Interface mutations in a nanobody directed at a Uvs104 domain protein

The starting design is a nanobody (VHH) of 125 residues that sits with all three CDR loops against its target, a Uvs104 domain protein from Pseudomonadota. All structures and outcomes described here are computed predictions, with no experimental check. Residues are numbered sequentially along each chain, without an antibody numbering scheme.

Target sequence: MPLEYLRAIERDALPILECVPENVDKLRVLNAAGMVEVQLAPVDAPVQTARVLCVTGLGCATLRAPSVPRSSPRPSLRIPEPIDSD

Starting nanobody: QLQLQESGPGLVKPSETLSLTCTVSGGSISSSYYPWGWIRQPPGKGLEWIGHIFSNVTPEYNPSLENRVTISVDTSKNQFSLKLSSVTAADTAVYYCARIDRVYLSSSGADADYRGQGTLVTVSS

Predicted structure:
């Protein structure tokens, strides 16, 4: 997930060359959201790598946001049995 | 399931060429867009990125070694190789073949998500 990846690279010794295609895809998302500065390979390049320069202030702030959505279900989501069984 | 195994001589004389081969099983070098390469750990030191190659792209090498290093791929045997020329005692290290995950550019370090057990290569006269 892109946010999990962002959390991992915030701890890395930047800059890095990211070589894993799945992680480069995550970096494209994070770059579009303004959370990282990256140098991406040209779209037509035969090998897609990314040079990650830094996590932006927005990226850092996003990682500090609460991980639980405001309206997320609680553990007690015991749905009553279907009404046809009542 | 993916496994990498280093093979080659454990002792090399100074000024000669260190030559190692990595055999990959449980996956295919040619079907992956991941880099395949070499890292080493000199005694008492951290891991050092030597270089890597995508199966169909120009290799990338550690700038401190690039004039002495060659990495090649034999897709028919599912193997890739390291040649490091003009070795000295400073090249004594445990050598690992690996699928390189990332390169730490400021320190010449690297992470790999798959690597072999490592093979000690000693450079000694």
């Amino acid at each position: 997930m892109p946010l999990e990846y962002l959390r991992a690279i915030e701890r890395d010794a930047l800059p890095i060359l990211e070589c894993v295609p799945e992680n480069v895809d995550k970096l494209r998302v994070l770059n579009a959201a303004g959370m990282v500065e990256v140098q991406l390979a040209p779209v037509d390049a035969p090998v897609q790598t990314a040079r990650v320069l830094c996590v932006t202030g927005l990226g850092c702030a996003t990682l500090r946001a609460p991980s639980v959505p405001r309206s997320s279900p609680r553990p007690s989501l015991r749905i009553p049995e279907p009404i046809d069984s009542d | 399931q993916l496994q990498l195994q280093e093979s080659g001589p454990g002792l090399v004389k100074p000024s000669e060429t260190l030559s190692l081969t990595c055999t990959v099983s449980g996956g295919s070098i040619s079907s992956s867009y991941y880099p395949w390469g070499w890292i080493r750990q000199p005694p008492g030191k951290g891991l050092e990125w030597i270089g890597h190659i995508f199966s169909n792209v120009t290799p990338e090498y550690n700038p401190s070694l690039e004039n002495r290093v060659t990495i090649s791929v034999d897709t028919s045997k599912n193997q890739f190789s390291l040649k490091l020329s003009s070795v000295t005692a400073a090249d004594t290290a445990v050598y690992y073949c690996a699928r390189i995950d990332r390169v730490y550019l400021s320190s010449s370090g690297a992470d790999a998500d798959y690597r072999g057990q490592g093979t000690l290569v000693t450079v000694s006269s």

CDR3 runs alongside a target strand, with binder Asp101, Val103 and Leu105 forming backbone hydrogen bonds to target Cys19, Leu17 and Pro15, respectively. Between them, Arg102 forms salt bridges with target Asp12 and Glu18, and Tyr104 lies against target Asp12 and Ile16. In CDR1, Tyr34 and Pro35 cover the target from Cys19 to Pro21, while Phe54 and Val57 of CDR2 meet the target loop around Val47. Each variant is built on and compared with the baseline, meaning the best design so far.

Once the mutation of Tyr104 to Asn is in the sequence, predicted affinity is lower. Asparagine keeps contact with target Ile16 and hydrogen bonds to the backbone of Ala13, but it leaves Asp12 and the pose shifts. The new polar bond apparently cannot replace the broad surface of the ring, and tyrosine is retained.

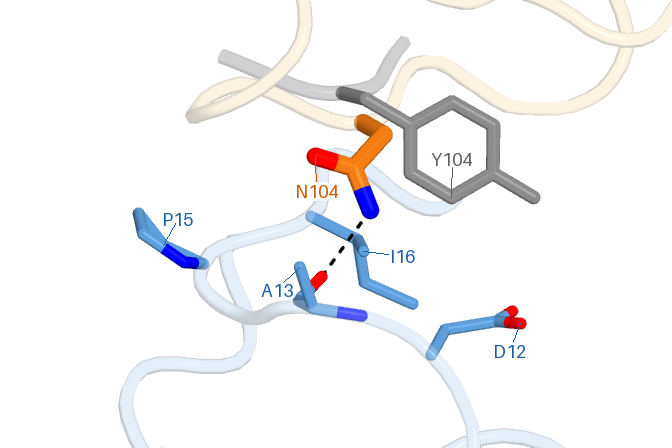
Tyr104 to Asn beside target Asp12, Ala13, Pro15 and Ile16, with the old side chain gray, the new one orange and target residues blue. Dashes in these pictures mark polar contacts in a single prediction; the text goes by what most predictions agree on, which may be fewer bonds.

Computed binding strength for the Val57 to Gly variant is higher than for the baseline. Valine rests against target Val47, whereas glycine makes no lasting contact. The binder shifts, and its Asp101 is no longer close to the like charge of target Glu18. Removing the side chain may let CDR2 settle more comfortably, and Gly57 is carried forward.

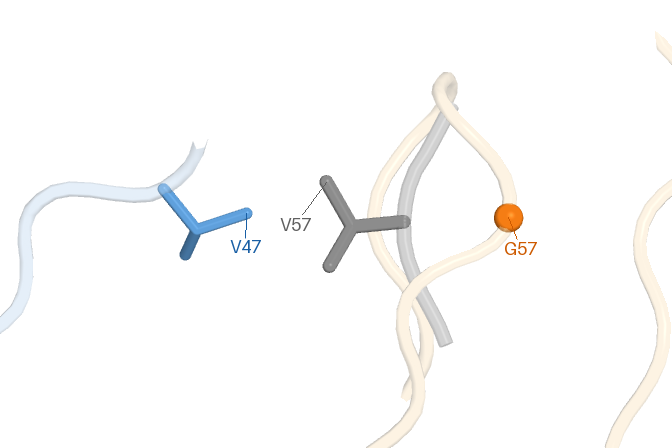
Val57 to Gly beside target Val47.

Due to the mutation of Asp101 to Tyr, the modelled interaction is undermined. Both residues bond to the backbone of target Cys19 and lie against Val20, and binder Tyr33 gains contact with target Pro21. These contacts do not explain the loss, although the ring may be too bulky for this part of CDR3.

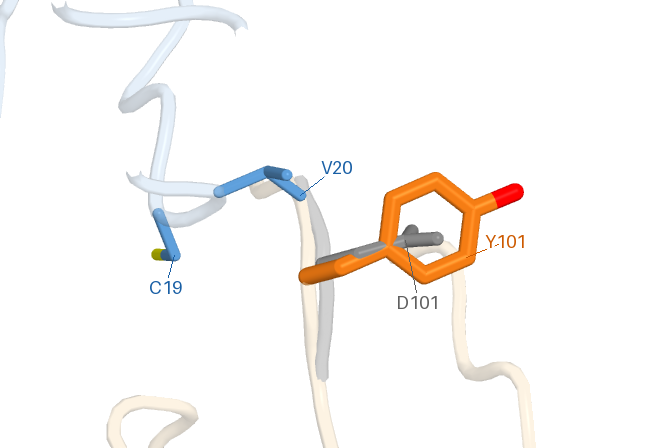
Asp101 to Tyr with target Cys19 and Val20.

Changing Asp111 to Trp leaves the predicted hold on the target looser. Aspartate at this CDR3 position has no regular partner, while tryptophan reaches target Ile79, Pro80 and Pro82, outside the main site. Engaging this proline-rich stretch near the chain end may cost more than it returns.

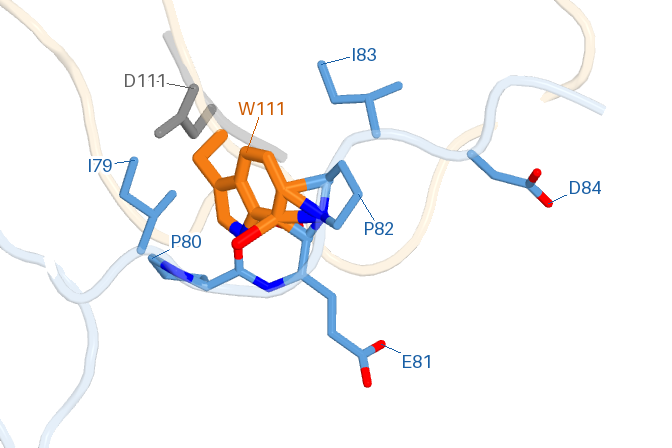
Asp111 to Trp with the target segment from Ile79 to Asp84.

With Tyr34 changed to Trp, expected affinity is about the same. The larger CDR1 ring stays against target Val20 but gives up Pro21 as the pose shifts. Extra aromatic surface seems to offer nothing here, and the baseline stands.

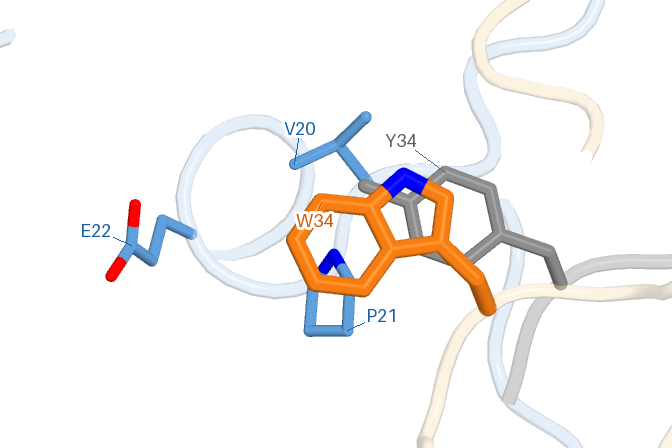
Tyr34 to Trp near target Val20, Pro21 and Glu22.

Binding for the Asp101 to Thr variant is predicted to be stronger than for the baseline. The backbone bond to target Cys19 and the contact with Val20 persist, so the reason must be inferred. Threonine is compact, unlike tyrosine, and neutral, unlike aspartate, which plausibly suits a place beside a valine and near acidic target Glu18. Thr101 joins the baseline.

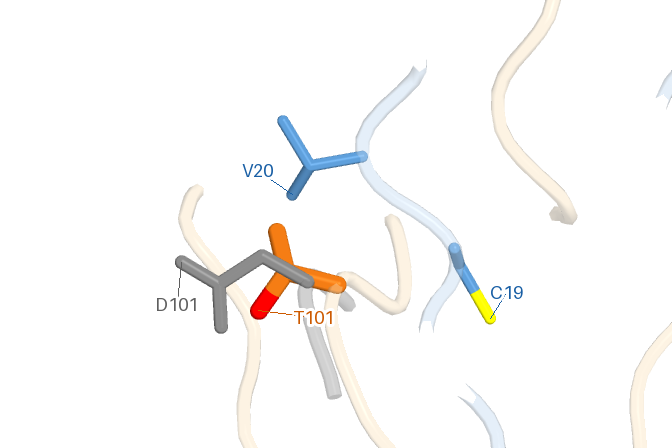
Asp101 to Thr with target Cys19 and Val20.

The computed interaction is essentially undisturbed by the mutation of Ser106 to Leu. Serine only grazes target Leu14 and Pro15, and leucine makes fuller contact with Pro15. This edge of the CDR3 interface may be too exposed to reward a hydrophobic group, and serine stays.

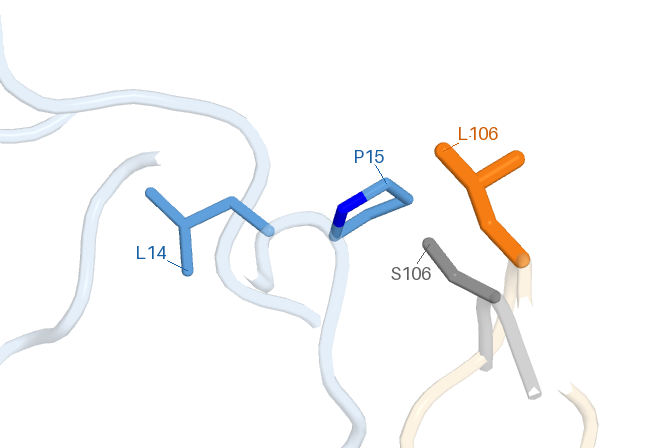
Ser106 to Leu beside target Leu14 and Pro15.

Together, Tyr33 to Phe, Glu60 to Val and Tyr104 to Met leave the modelled hold far looser. Phe33 preserves the contact with target Pro21, while Val60 loses the glutamate's faint contact with target Leu17. Met104 only brushes target Ala13, Pro15 and Ile16, where the baseline tyrosine rests against Ala13 and Ile16. Binder Arg102 also trades a hydrogen bond to target Tyr5 for a salt bridge with Asp12. Loss of the ring at 104 is a plausible contributor, but the effects cannot be separated.

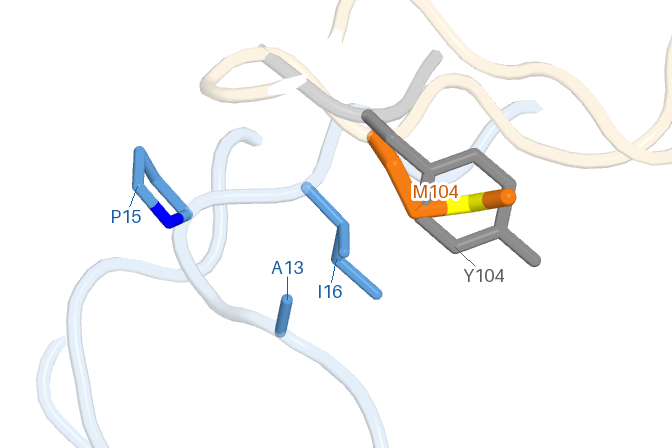
Tyr104 to Met with target Ala13, Pro15 and Ile16.

Once Leu105 is changed to Pro, affinity is expected to fall. Leucine bonds to the backbone of target Pro15 and nestles among Pro15, Ile16, Leu17 and Arg51. Proline loses the bond and keeps only marginal contact with these residues. It has no amide hydrogen to donate and little reach, so it probably harms both backbone pairing and side-chain burial.

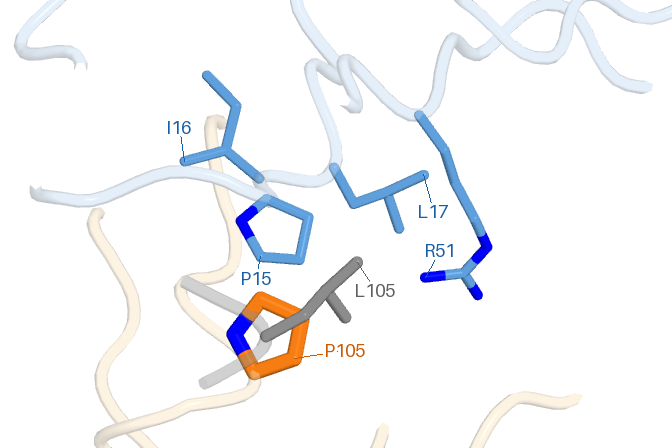
Leu105 to Pro among target Pro15, Ile16, Leu17 and Arg51.

Predicted binding strength for the Asn56 to Trp variant seems level with the baseline. Asparagine in CDR2 skims target Pro46, whereas tryptophan leans on Val47. Binder Tyr33 also reaches that valine, but binder Phe54 loses it, suggesting that contact is merely redistributed. The mutation is not kept.

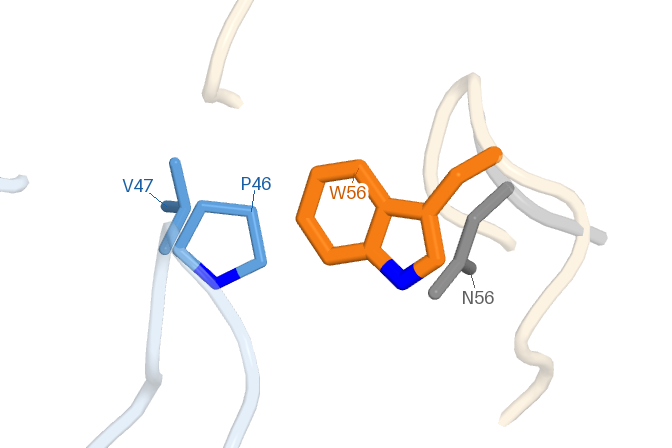
Asn56 to Trp near target Pro46 and Val47.

The mutation of Tyr33 to Asp has little effect on the computed interaction. The CDR1 tyrosine lies against target Pro21, which aspartate scarcely reaches. That ring contact appears to contribute little, and the baseline is unchanged.

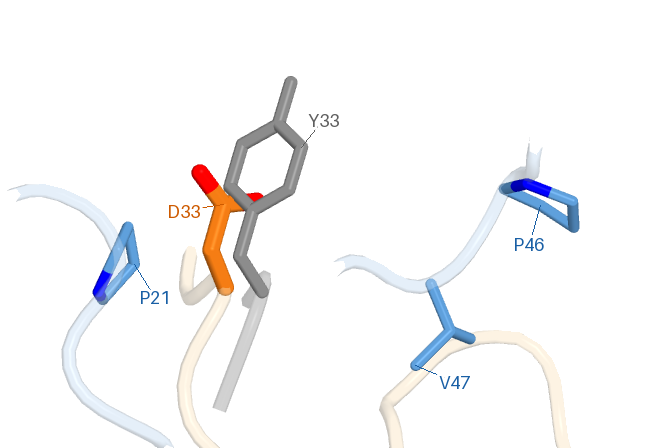
Tyr33 to Asp with target Pro21, Pro46 and Val47.

Combining Tyr33 to Lys, Tyr34 to Leu and Pro59 to Thr leaves the predicted hold tighter. Lys33 maintains contact with target Pro21, and Leu34 sits against target Cys19 and Val20, where tyrosine covers Val20 and Pro21. Position 59 in CDR2 has no stable target contact before or after. Leucine may fit this nonpolar patch better, or replacing proline may relax CDR2, but no mutation can be credited alone. All three are carried forward.

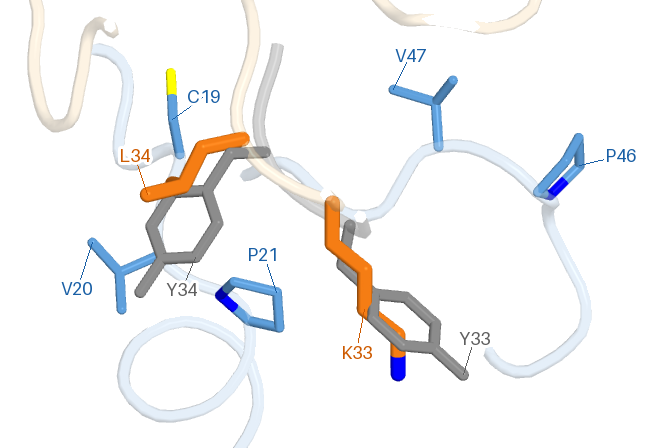
Tyr34 to Leu and Tyr33 to Lys with target Cys19, Val20, Pro21, Pro46 and Val47.

Once Pro35 to Val, Glu60 to Val and Val103 to Met are in the sequence, computed affinity is far lower. Val35 still meets target Cys19, and Met103 keeps both the backbone bond and the packing with target Leu17. Val60, however, loses light contacts with target Leu17, Thr49 and Arg51, the pose shifts, and binder Leu34 comes away from target Cys19 and Val20. Glu60 to Val is shared with the earlier large loss, which makes it suspect without establishing it as the cause.

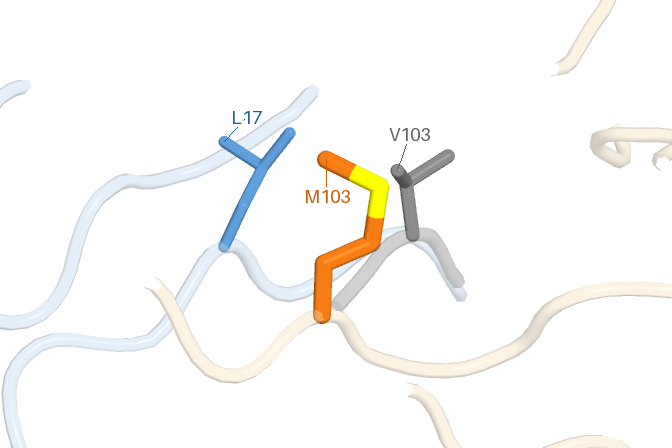
Val103 to Met beside target Leu17.

Modelled binding strength for the Tyr104 to Arg variant is about level with the baseline. Arginine gives up the ring's contacts with target Ala13 and Ile16 but forms a salt bridge with Asp12, as binder Arg102 now also does. Charge pairing seems to compensate for the lost packing, and tyrosine remains.

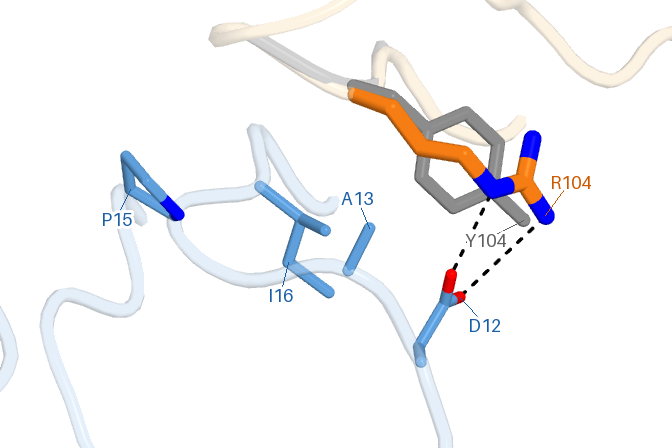
Tyr104 to Arg with target Asp12, Ala13, Pro15 and Ile16.

The predicted interaction is largely undisturbed by changing Thr58 to Asn. Both small polar residues make only glancing contact with target Val47, so this CDR2 exchange probably alters little that the target encounters. Threonine stays.

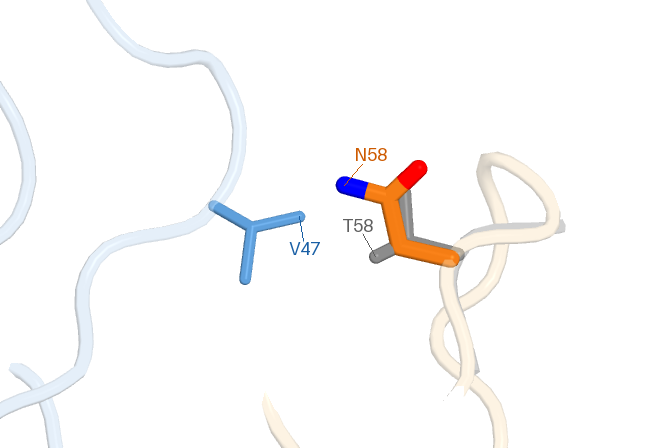
Thr58 to Asn near target Val47.

Mutating Tyr104 to Leu leaves the computed hold looser than in the baseline. Leucine only skirts target Ala13, Pro15 and Ile16. Next door, binder Arg102 gains a salt bridge with target Asp12 but loses its bridge with Glu18 and its contact with Ile16. Hydrophobicity alone appears insufficient here, and the ring may also help to position its neighbour.

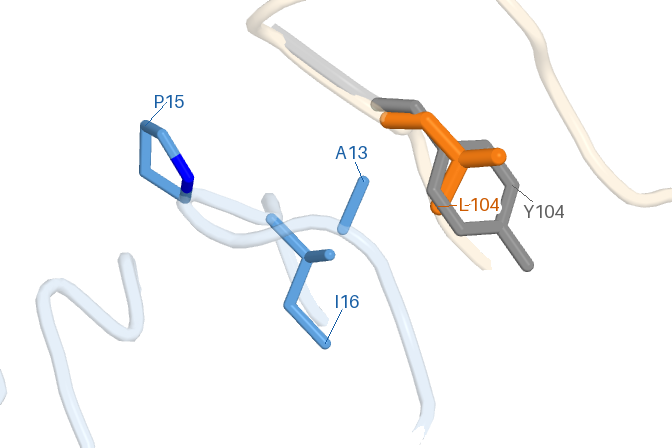
Tyr104 to Leu with target Ala13, Pro15 and Ile16.

With Phe54 changed to Tyr, predicted affinity is essentially unchanged. Either CDR2 ring lies against target Val47 and Thr49, and the added hydroxyl finds no evident partner. Phenylalanine is retained.

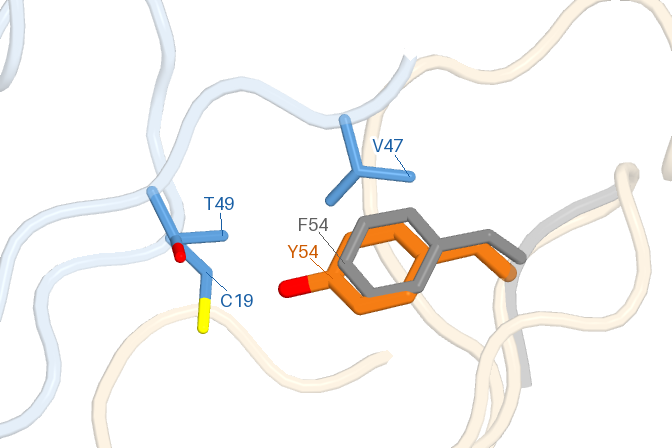
Phe54 to Tyr with target Cys19, Val47 and Thr49.

Expected binding strength for the Ser106 to Asp variant is close to that of the baseline. Aspartate makes firmer contact with target Pro15 than serine does, much as leucine does. Similar outcomes for such different side chains suggest a tolerant position, and serine again stays.

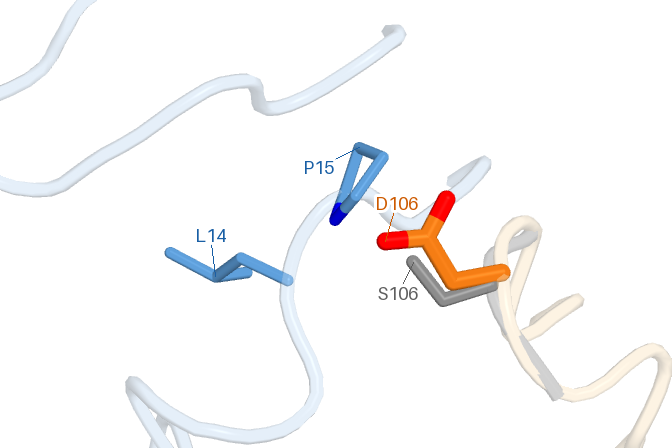
Ser106 to Asp beside target Leu14 and Pro15.

Due to the mutation of Pro35 to His, the modelled interaction is reinforced. Proline contacts target Cys19 alone, whereas histidine spans Cys19 and Thr49. In exchange, binder Leu34 releases Cys19 and binder Phe54 releases Thr49. The imidazole ring may fill the space between these two target loops better than its neighbours do, and His35 is kept.

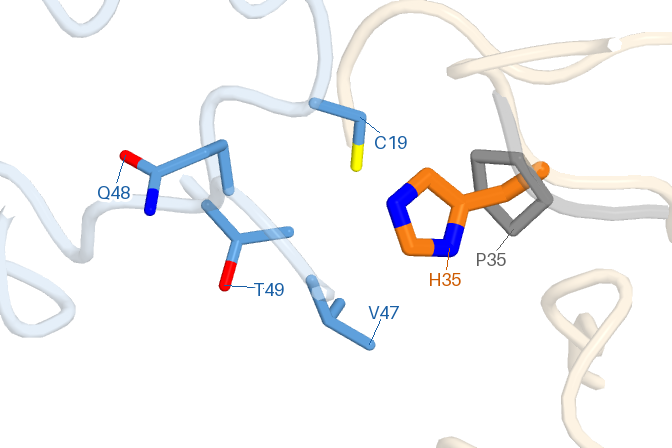
Pro35 to His with target Cys19, Val47, Gln48 and Thr49.

The best design of the series thus carries Tyr33 to Lys, Tyr34 to Leu, Pro35 to His, Val57 to Gly, Pro59 to Thr and Asp101 to Thr. It ranks far above the start in predicted binding, and its interface is modelled with confidence.

Final nanobody: QLQLQESGPGLVKPSETLSLTCTVSGGSISSSKLHWGWIRQPPGKGLEWIGHIFSNGTTEYNPSLENRVTISVDTSKNQFSLKLSSVTAADTAVYYCARITRVYLSSSGADADYRGQGTLVTVSS

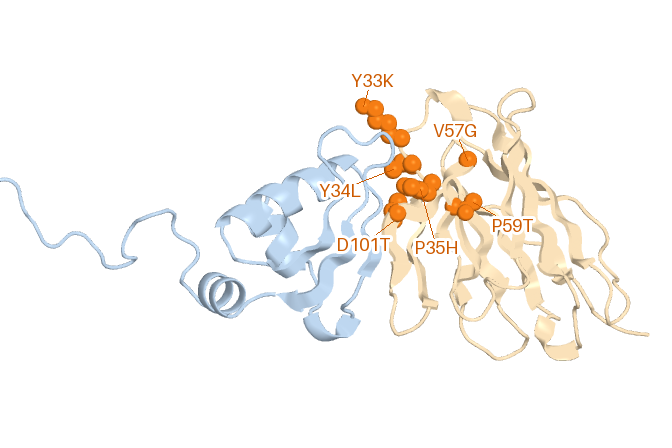
The final complex, with the target pale blue, the binder pale orange and side chains that differ from the start as orange spheres.

The predictions favor a binder whose CDR3 pairs with the target backbone through positions 101, 103 and 105. Along this segment they favor compact, neutral threonine at 101 and leucine at 105, with Val103 against target Leu17 and Arg102 reaching target Glu18 and Tyr5. Position 104 is best served by tyrosine over target Ala13 and Ile16, or about equally by arginine paired with Asp12. Around this core, the preferred arrangement has histidine at 35 between target Cys19 and Thr49, an aromatic ring at 54 beside target Val47, a hydrophobic residue at 34 against target Val20, and glycine at 57. Binder positions 33, 56, 58 and 106 tolerate the single substitutions tried.

The predictions disfavor aspartate or tyrosine at 101, asparagine or leucine at 104, proline at 105 and tryptophan at 111. Valine at 60 and methionine at 103 or 104 also warrant caution, although they appear only in combinations. Overall, the predictions favor side chains that fit the central strand and its adjoining loops over extra bulk at the margins.